# Designing a nanobody against a putative Rz1 lytic protein

The target is a putative Rz1 lytic protein, or possibly one domain of it. The site comprises a helical surface and a neighboring proline-rich loop. All structures and binding outcomes here are computer predictions, not laboratory measurements.

Target sequence: MPVPVVPLPASLTDETPQPDLPDPFTWGASLNLNVALLSALAQCNRDKADIRTFENNRAGQTDGTIKR

Starting nanobody: QVQLQESGGGLVMTGGSLRLSCAVSGRTSSIALMAWFRQAPGKEREFVSGMLWSVDFTYSADSVKDRFTISRDKTKNTVYLQMNSLKPEDTAVYYCAAQKQGPYLYLLDPEAYDYWGQGTQVTVSS

Numbering runs sequentially along each chain, rather than following an antibody scheme. Edits always belong to the binder, and target residues are identified as such. Each design is built on and compared with the reference, the best design so far, initially the starting nanobody.

## 1. L52M+L107D

L52, in CDR2, packs against target V35 and L38. L107, in CDR3, covers target L31 and V35, and its backbone hydrogen-bonds to target N32. The pair is predicted to be harmful, and no reliable binding pose emerges. Placing a charge against hydrophobic side chains is a plausible cause, though methionine may contribute.

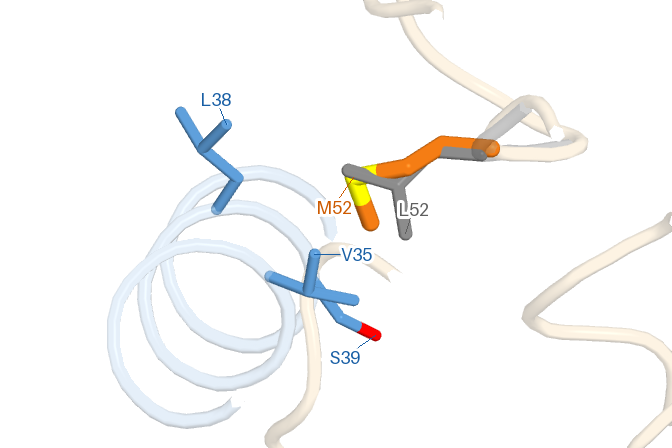
L52M, overlaid on the earlier design's pose near target V35, L38 and S39, with the old side chain gray, the new one orange and target residues blue. Throughout, dashed lines are the polar contacts of just the one model drawn; the description keeps to bonds found in a majority of the models.

## 2. P103S+L105Y

In CDR3, P103 grazes target P19 and A36, while L105 rests on target V35 and A36. These edits are predicted to be harmful, leaving the pose uncertain. Tyrosine may be too bulky here, or losing proline may loosen the loop.

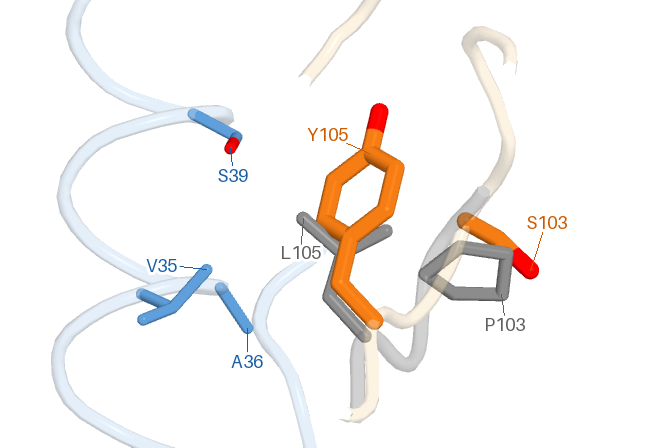
L105Y and P103S with target V35, A36 and S39.

## 3. Y59H+L107Y

Y59, in CDR2, lies against target W27 and L31, beside L107's contacts with target L31, V35 and N32. The combination is predicted to be harmful, with no dependable pose. Histidine offers less hydrophobic surface, and tyrosine may not fit the leucine's space.

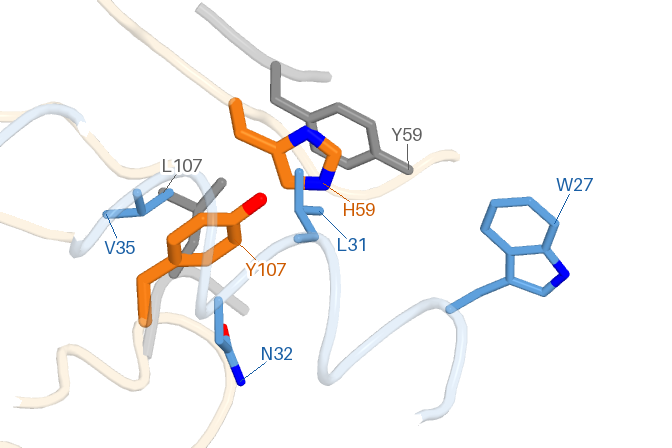
L107Y and Y59H with target W27, L31, N32 and V35.

## 4. F57E+Y106F

F57, in CDR2, covers target V35 and L38; Y106, in CDR3, only brushes target N32. Together the edits are predicted to be harmful, and the nanobody has no clear placement. Glutamate on a hydrophobic patch seems a likelier problem than one missing hydroxyl.

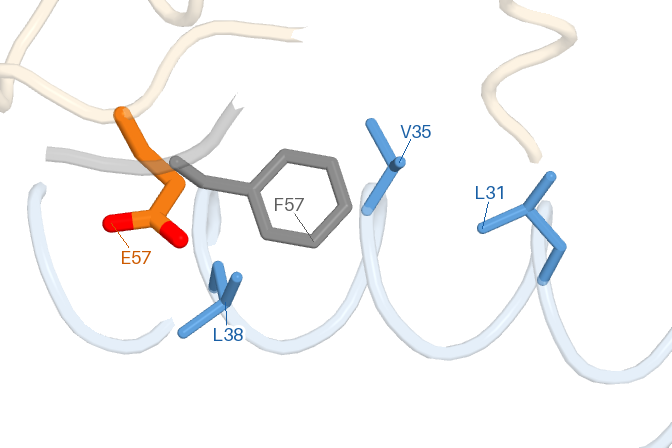
F57E with target L31, V35 and L38.

## 5. Y59F+L105S

Y59 contacts target W27 and L31, and L105 contacts target V35 and A36. Changing both is predicted to be harmful and yields no trustworthy pose. Serine probably cannot replace leucine's packing, although the tyrosine hydroxyl could also matter.

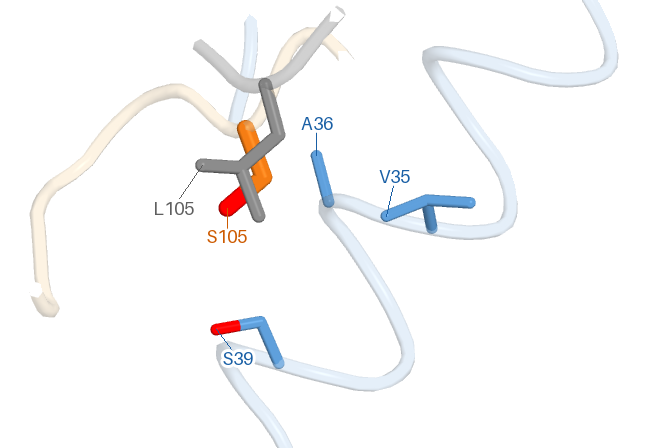
L105S with target V35, A36 and S39.

## 6. L108Q

L108, in CDR3, packs against target L31. This edit is predicted to be harmless but no real improvement, so the reference stays. Glutamine only skims target L31 and N32. Binder L107 loses its packing on target V35, while binder S54 gains a hydrogen bond to target R46, perhaps offsetting the losses.

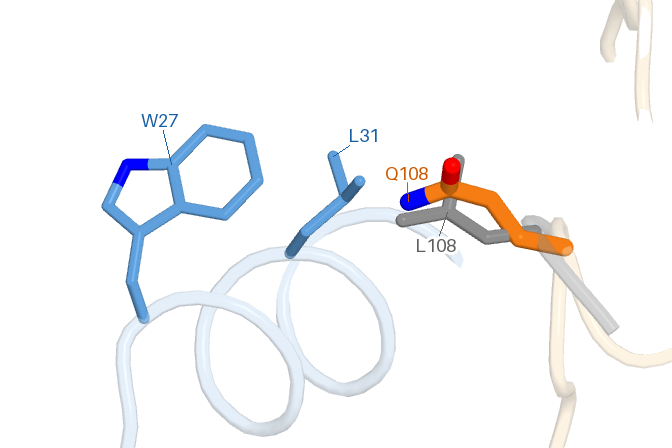
L108Q with target W27 and L31.

## 7. L52G+Y106L

L52 sits on target V35 and L38, whereas Y106 hardly reaches target N32. The design's edits are predicted to be harmful, and no convincing pose remains. Glycine removes the side chain altogether, probably leaving a gap against the helix.

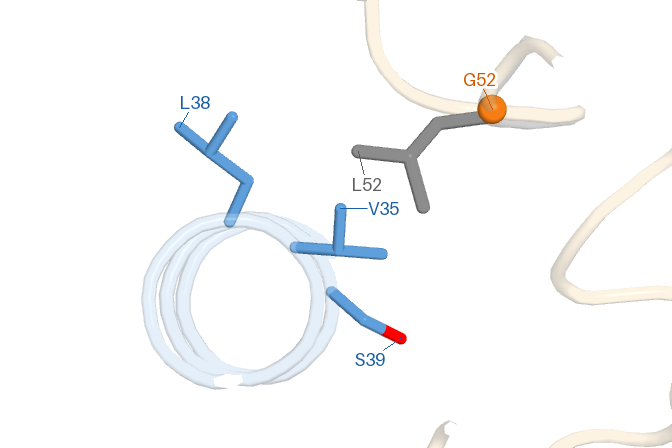
L52G with target V35, L38 and S39.

## 8. L33S+F57L

L33, in CDR1, touches target V35, and F57 covers target V35 and L38. Shrinking both is predicted to be harmful, with the pose unresolved. Both edits likely strip hydrophobic cover from the same target valine.

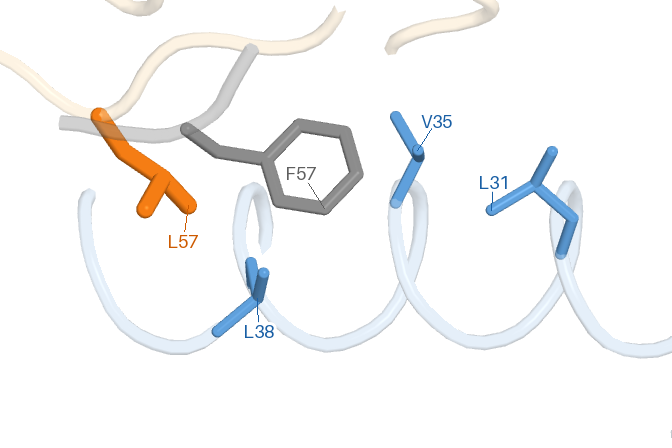
F57L with target L31, V35 and L38.

## 9. L52V+G102T

L52 packs on target V35 and L38; G102, in CDR3, makes no lasting contact. This pair is predicted to be helpful, and the design becomes the reference.

V52 keeps the contact with target V35, while T102 still makes no steady contact. New packing appears elsewhere: binder F57 on target L31, binder P103 on target P17, and binder Y104 on target P19. A compact valine may let the surfaces settle together, or threonine may steady CDR3; neither edit can take sole credit.

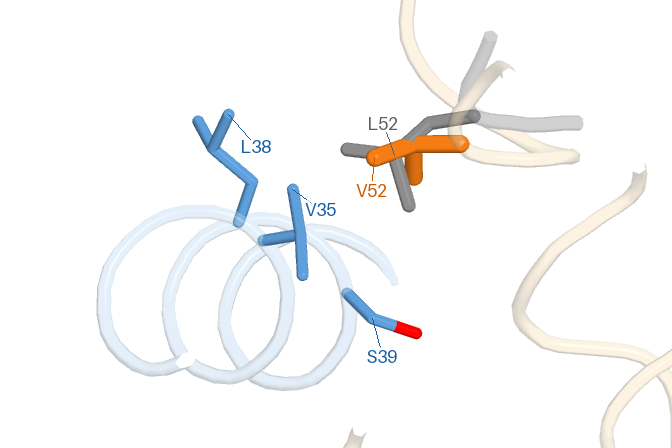
L52V with target V35, L38 and S39.

## 10. Y59W+L105M

Y59 meets target W27 and L31, and L105 meets target V35 and A36. These substitutions are predicted to be very harmful, giving no reliable pose. Both new residues are hydrophobic, which suggests that shape matters as well as greasiness.

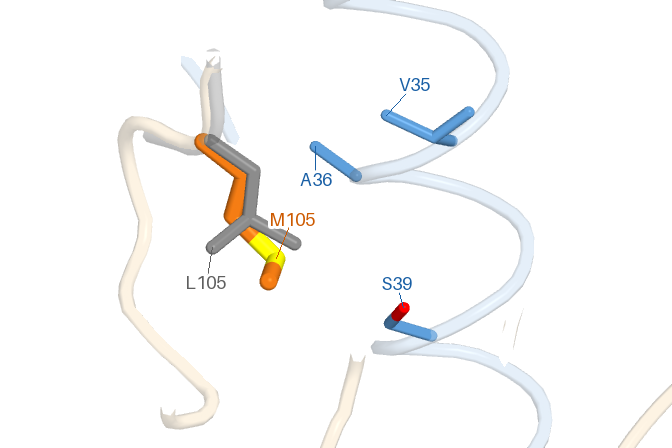
L105M with target V35, A36 and S39.

## 11. S54D+V55A

In CDR2, S54 lightly touches target A42 and R46, and V55 lightly touches target L38 and A42. The two edits are predicted to be helpful and are carried forward in a new reference.

D54 packs on target A42 and forms a salt bridge with target R46, while A55 just brushes target L38. Pairing a carboxylate with arginine's positive charge is the likely benefit, though alanine's share is not isolated.

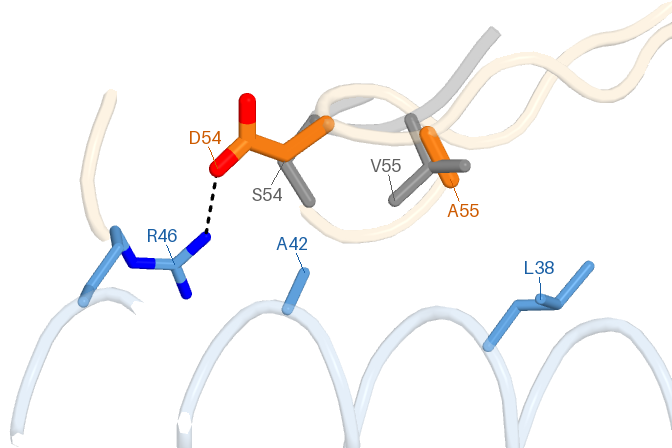
S54D and V55A with target L38, A42 and R46.

## 12. A32G

Binder A32, in CDR1, grazes target S39. Removing its methyl group is predicted to be harmless, with essentially no change, and the edit is not kept. Glycine makes the same faint contact, so the methyl probably contributes little.

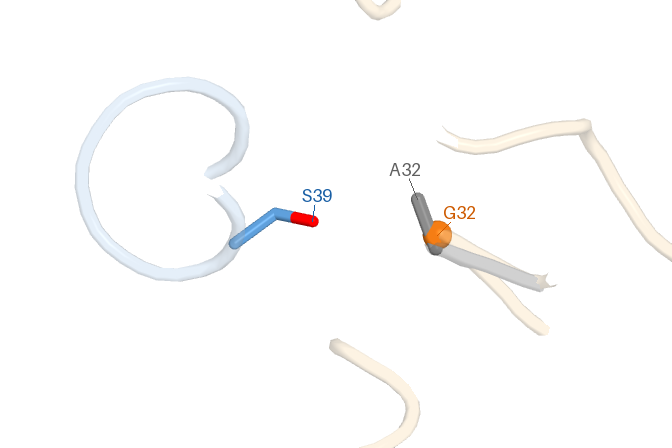
A32G with target S39.

## 13. S29Y+F57S

S29, in CDR1, scarcely reaches target R46, while F57 now spans target L31, V35 and L38. This combination is predicted to be strongly harmful. Y29 finds no steady partner, S57 merely skims target L38, and binder Y59 shifts from target W27 to V35. Losing the ring that covers three hydrophobic residues is the probable cause.

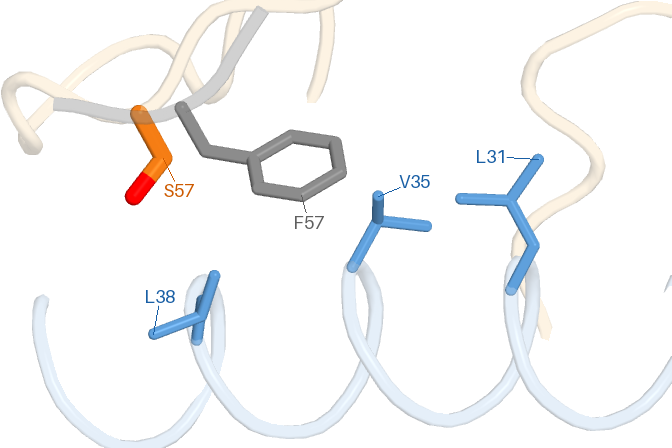
F57S with target L31, V35 and L38.

## 14. V52I+Y106K

In the current reference, V52 packs on target V35, L38 and S39, and Y106 on target N32. Replacing them is predicted to be harmful. Both new residues keep those contacts, but binder F57 loses its packing on target L31, and binder Y104 loses its hydrogen bonds to target D20. Isoleucine's extra carbon or the lysine may nudge the interface out of register.

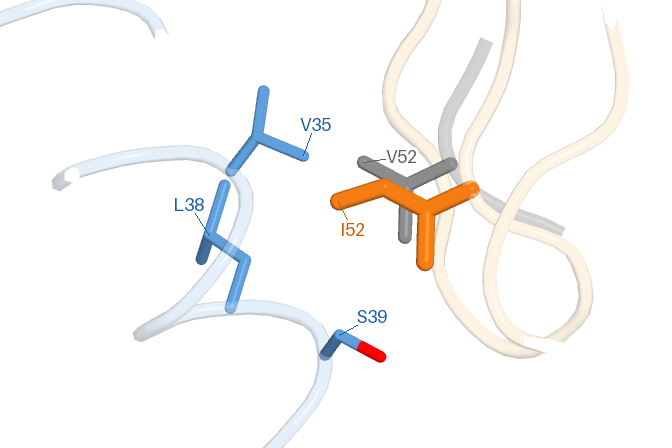
V52I with target V35, L38 and S39.

## 15. Y104W+L105T

Y104, in CDR3, packs on target P19 and hydrogen-bonds to both the backbone and side chain of target D20. L105 covers target V35 and A36. The edits are predicted to be severely harmful, with no credible pose. Tryptophan may disturb the hydrogen bonds, while threonine offers less hydrophobic reach.

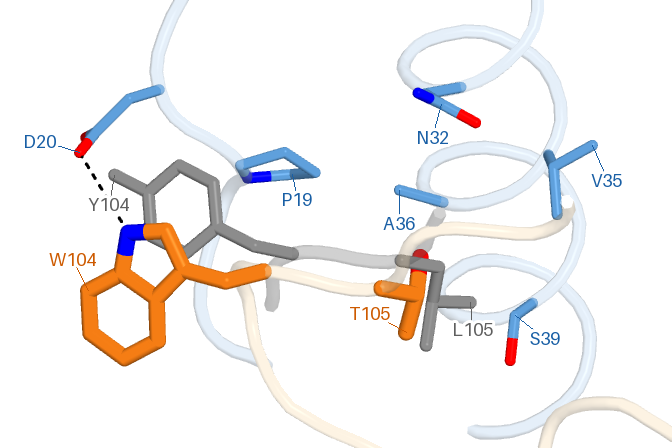
L105T and Y104W with target P19, D20, N32, V35, A36 and S39.

## 16. Y104N

Y104 rests on target P19 and makes hydrogen bonds to target D20. This edit is predicted to be helpful, making the design the reference. N104 gives up the proline contact but keeps the hydrogen bonds and packs on target D20. A compact amide apparently suits this acidic loop residue, and a ring is unnecessary.

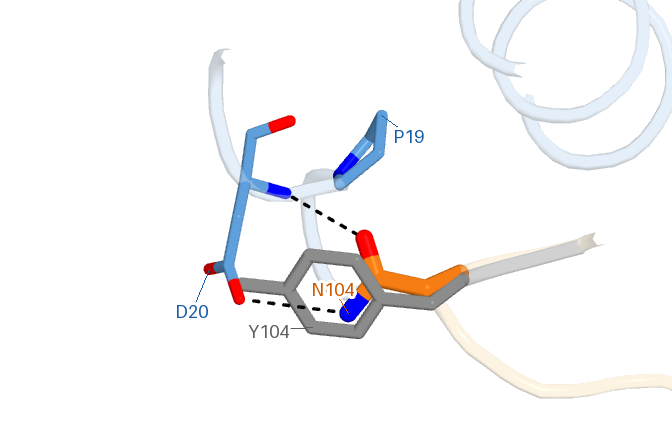
Y104N with target P19 and D20.

## 17. L107N+L108Y

Both leucines touch target L31; L107 also covers target V35 and bonds through its backbone to target N32. The pair is predicted to be highly harmful.

Both replacements keep these contacts, and N107 adds a hydrogen bond to target N32. However, binder Y59 moves from target W27 to V35, and binder Y106 loses its packing on target N32. The extra bond may not repay the cost of burying a polar amide, or Y108 may crowd its neighbors.

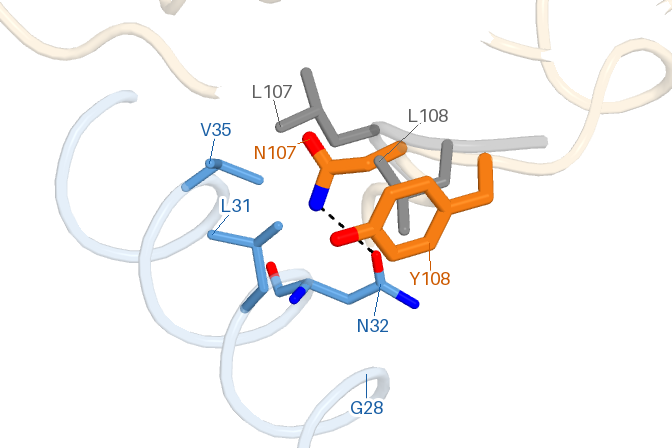
L107N and L108Y with target G28, L31, N32 and V35.

## What this target wants from a binder

Design 16 is the best overall, carrying L52V+S54D+V55A+G102T+Y104N. It is predicted to bind far better than the starting nanobody, with moderate confidence in the modelled interface.

Final sequence: QVQLQESGGGLVMTGGSLRLSCAVSGRTSSIALMAWFRQAPGKEREFVSGMVWDADFTYSADSVKDRFTISRDKTKNTVYLQMNSLKPEDTAVYYCAAQKQTPNLYLLDPEAYDYWGQGTQVTVSS

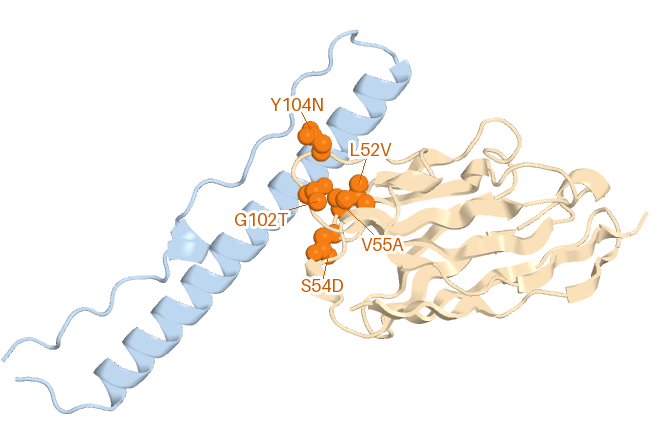
The final complex, with the target pale blue, the binder pale orange and side chains that differ from the start as orange spheres.

The predictions favor closely fitted hydrophobic cover over target W27, L31, V35, A36 and L38. The binder supplies it with leucines at 33, 105 and 107, a compact valine at 52, phenylalanine at 57 and tyrosine at 59. L108 adds to this cover but tolerates glutamine.

Around that core, the predictions favor matched polar partners: aspartate at 54 for target R46 and asparagine at 104 for target D20. In the final model, binder Q101 also hydrogen-bonds to target S39, while binder P103 and Y106 pack on target P17 and N32, respectively.

They disfavor charged or small polar residues in the core, gaps left by shrinking side chains too far, and added bulk at 52, 59, 105 or 107. These warnings come from paired edits, so the blame at any single position remains an inference.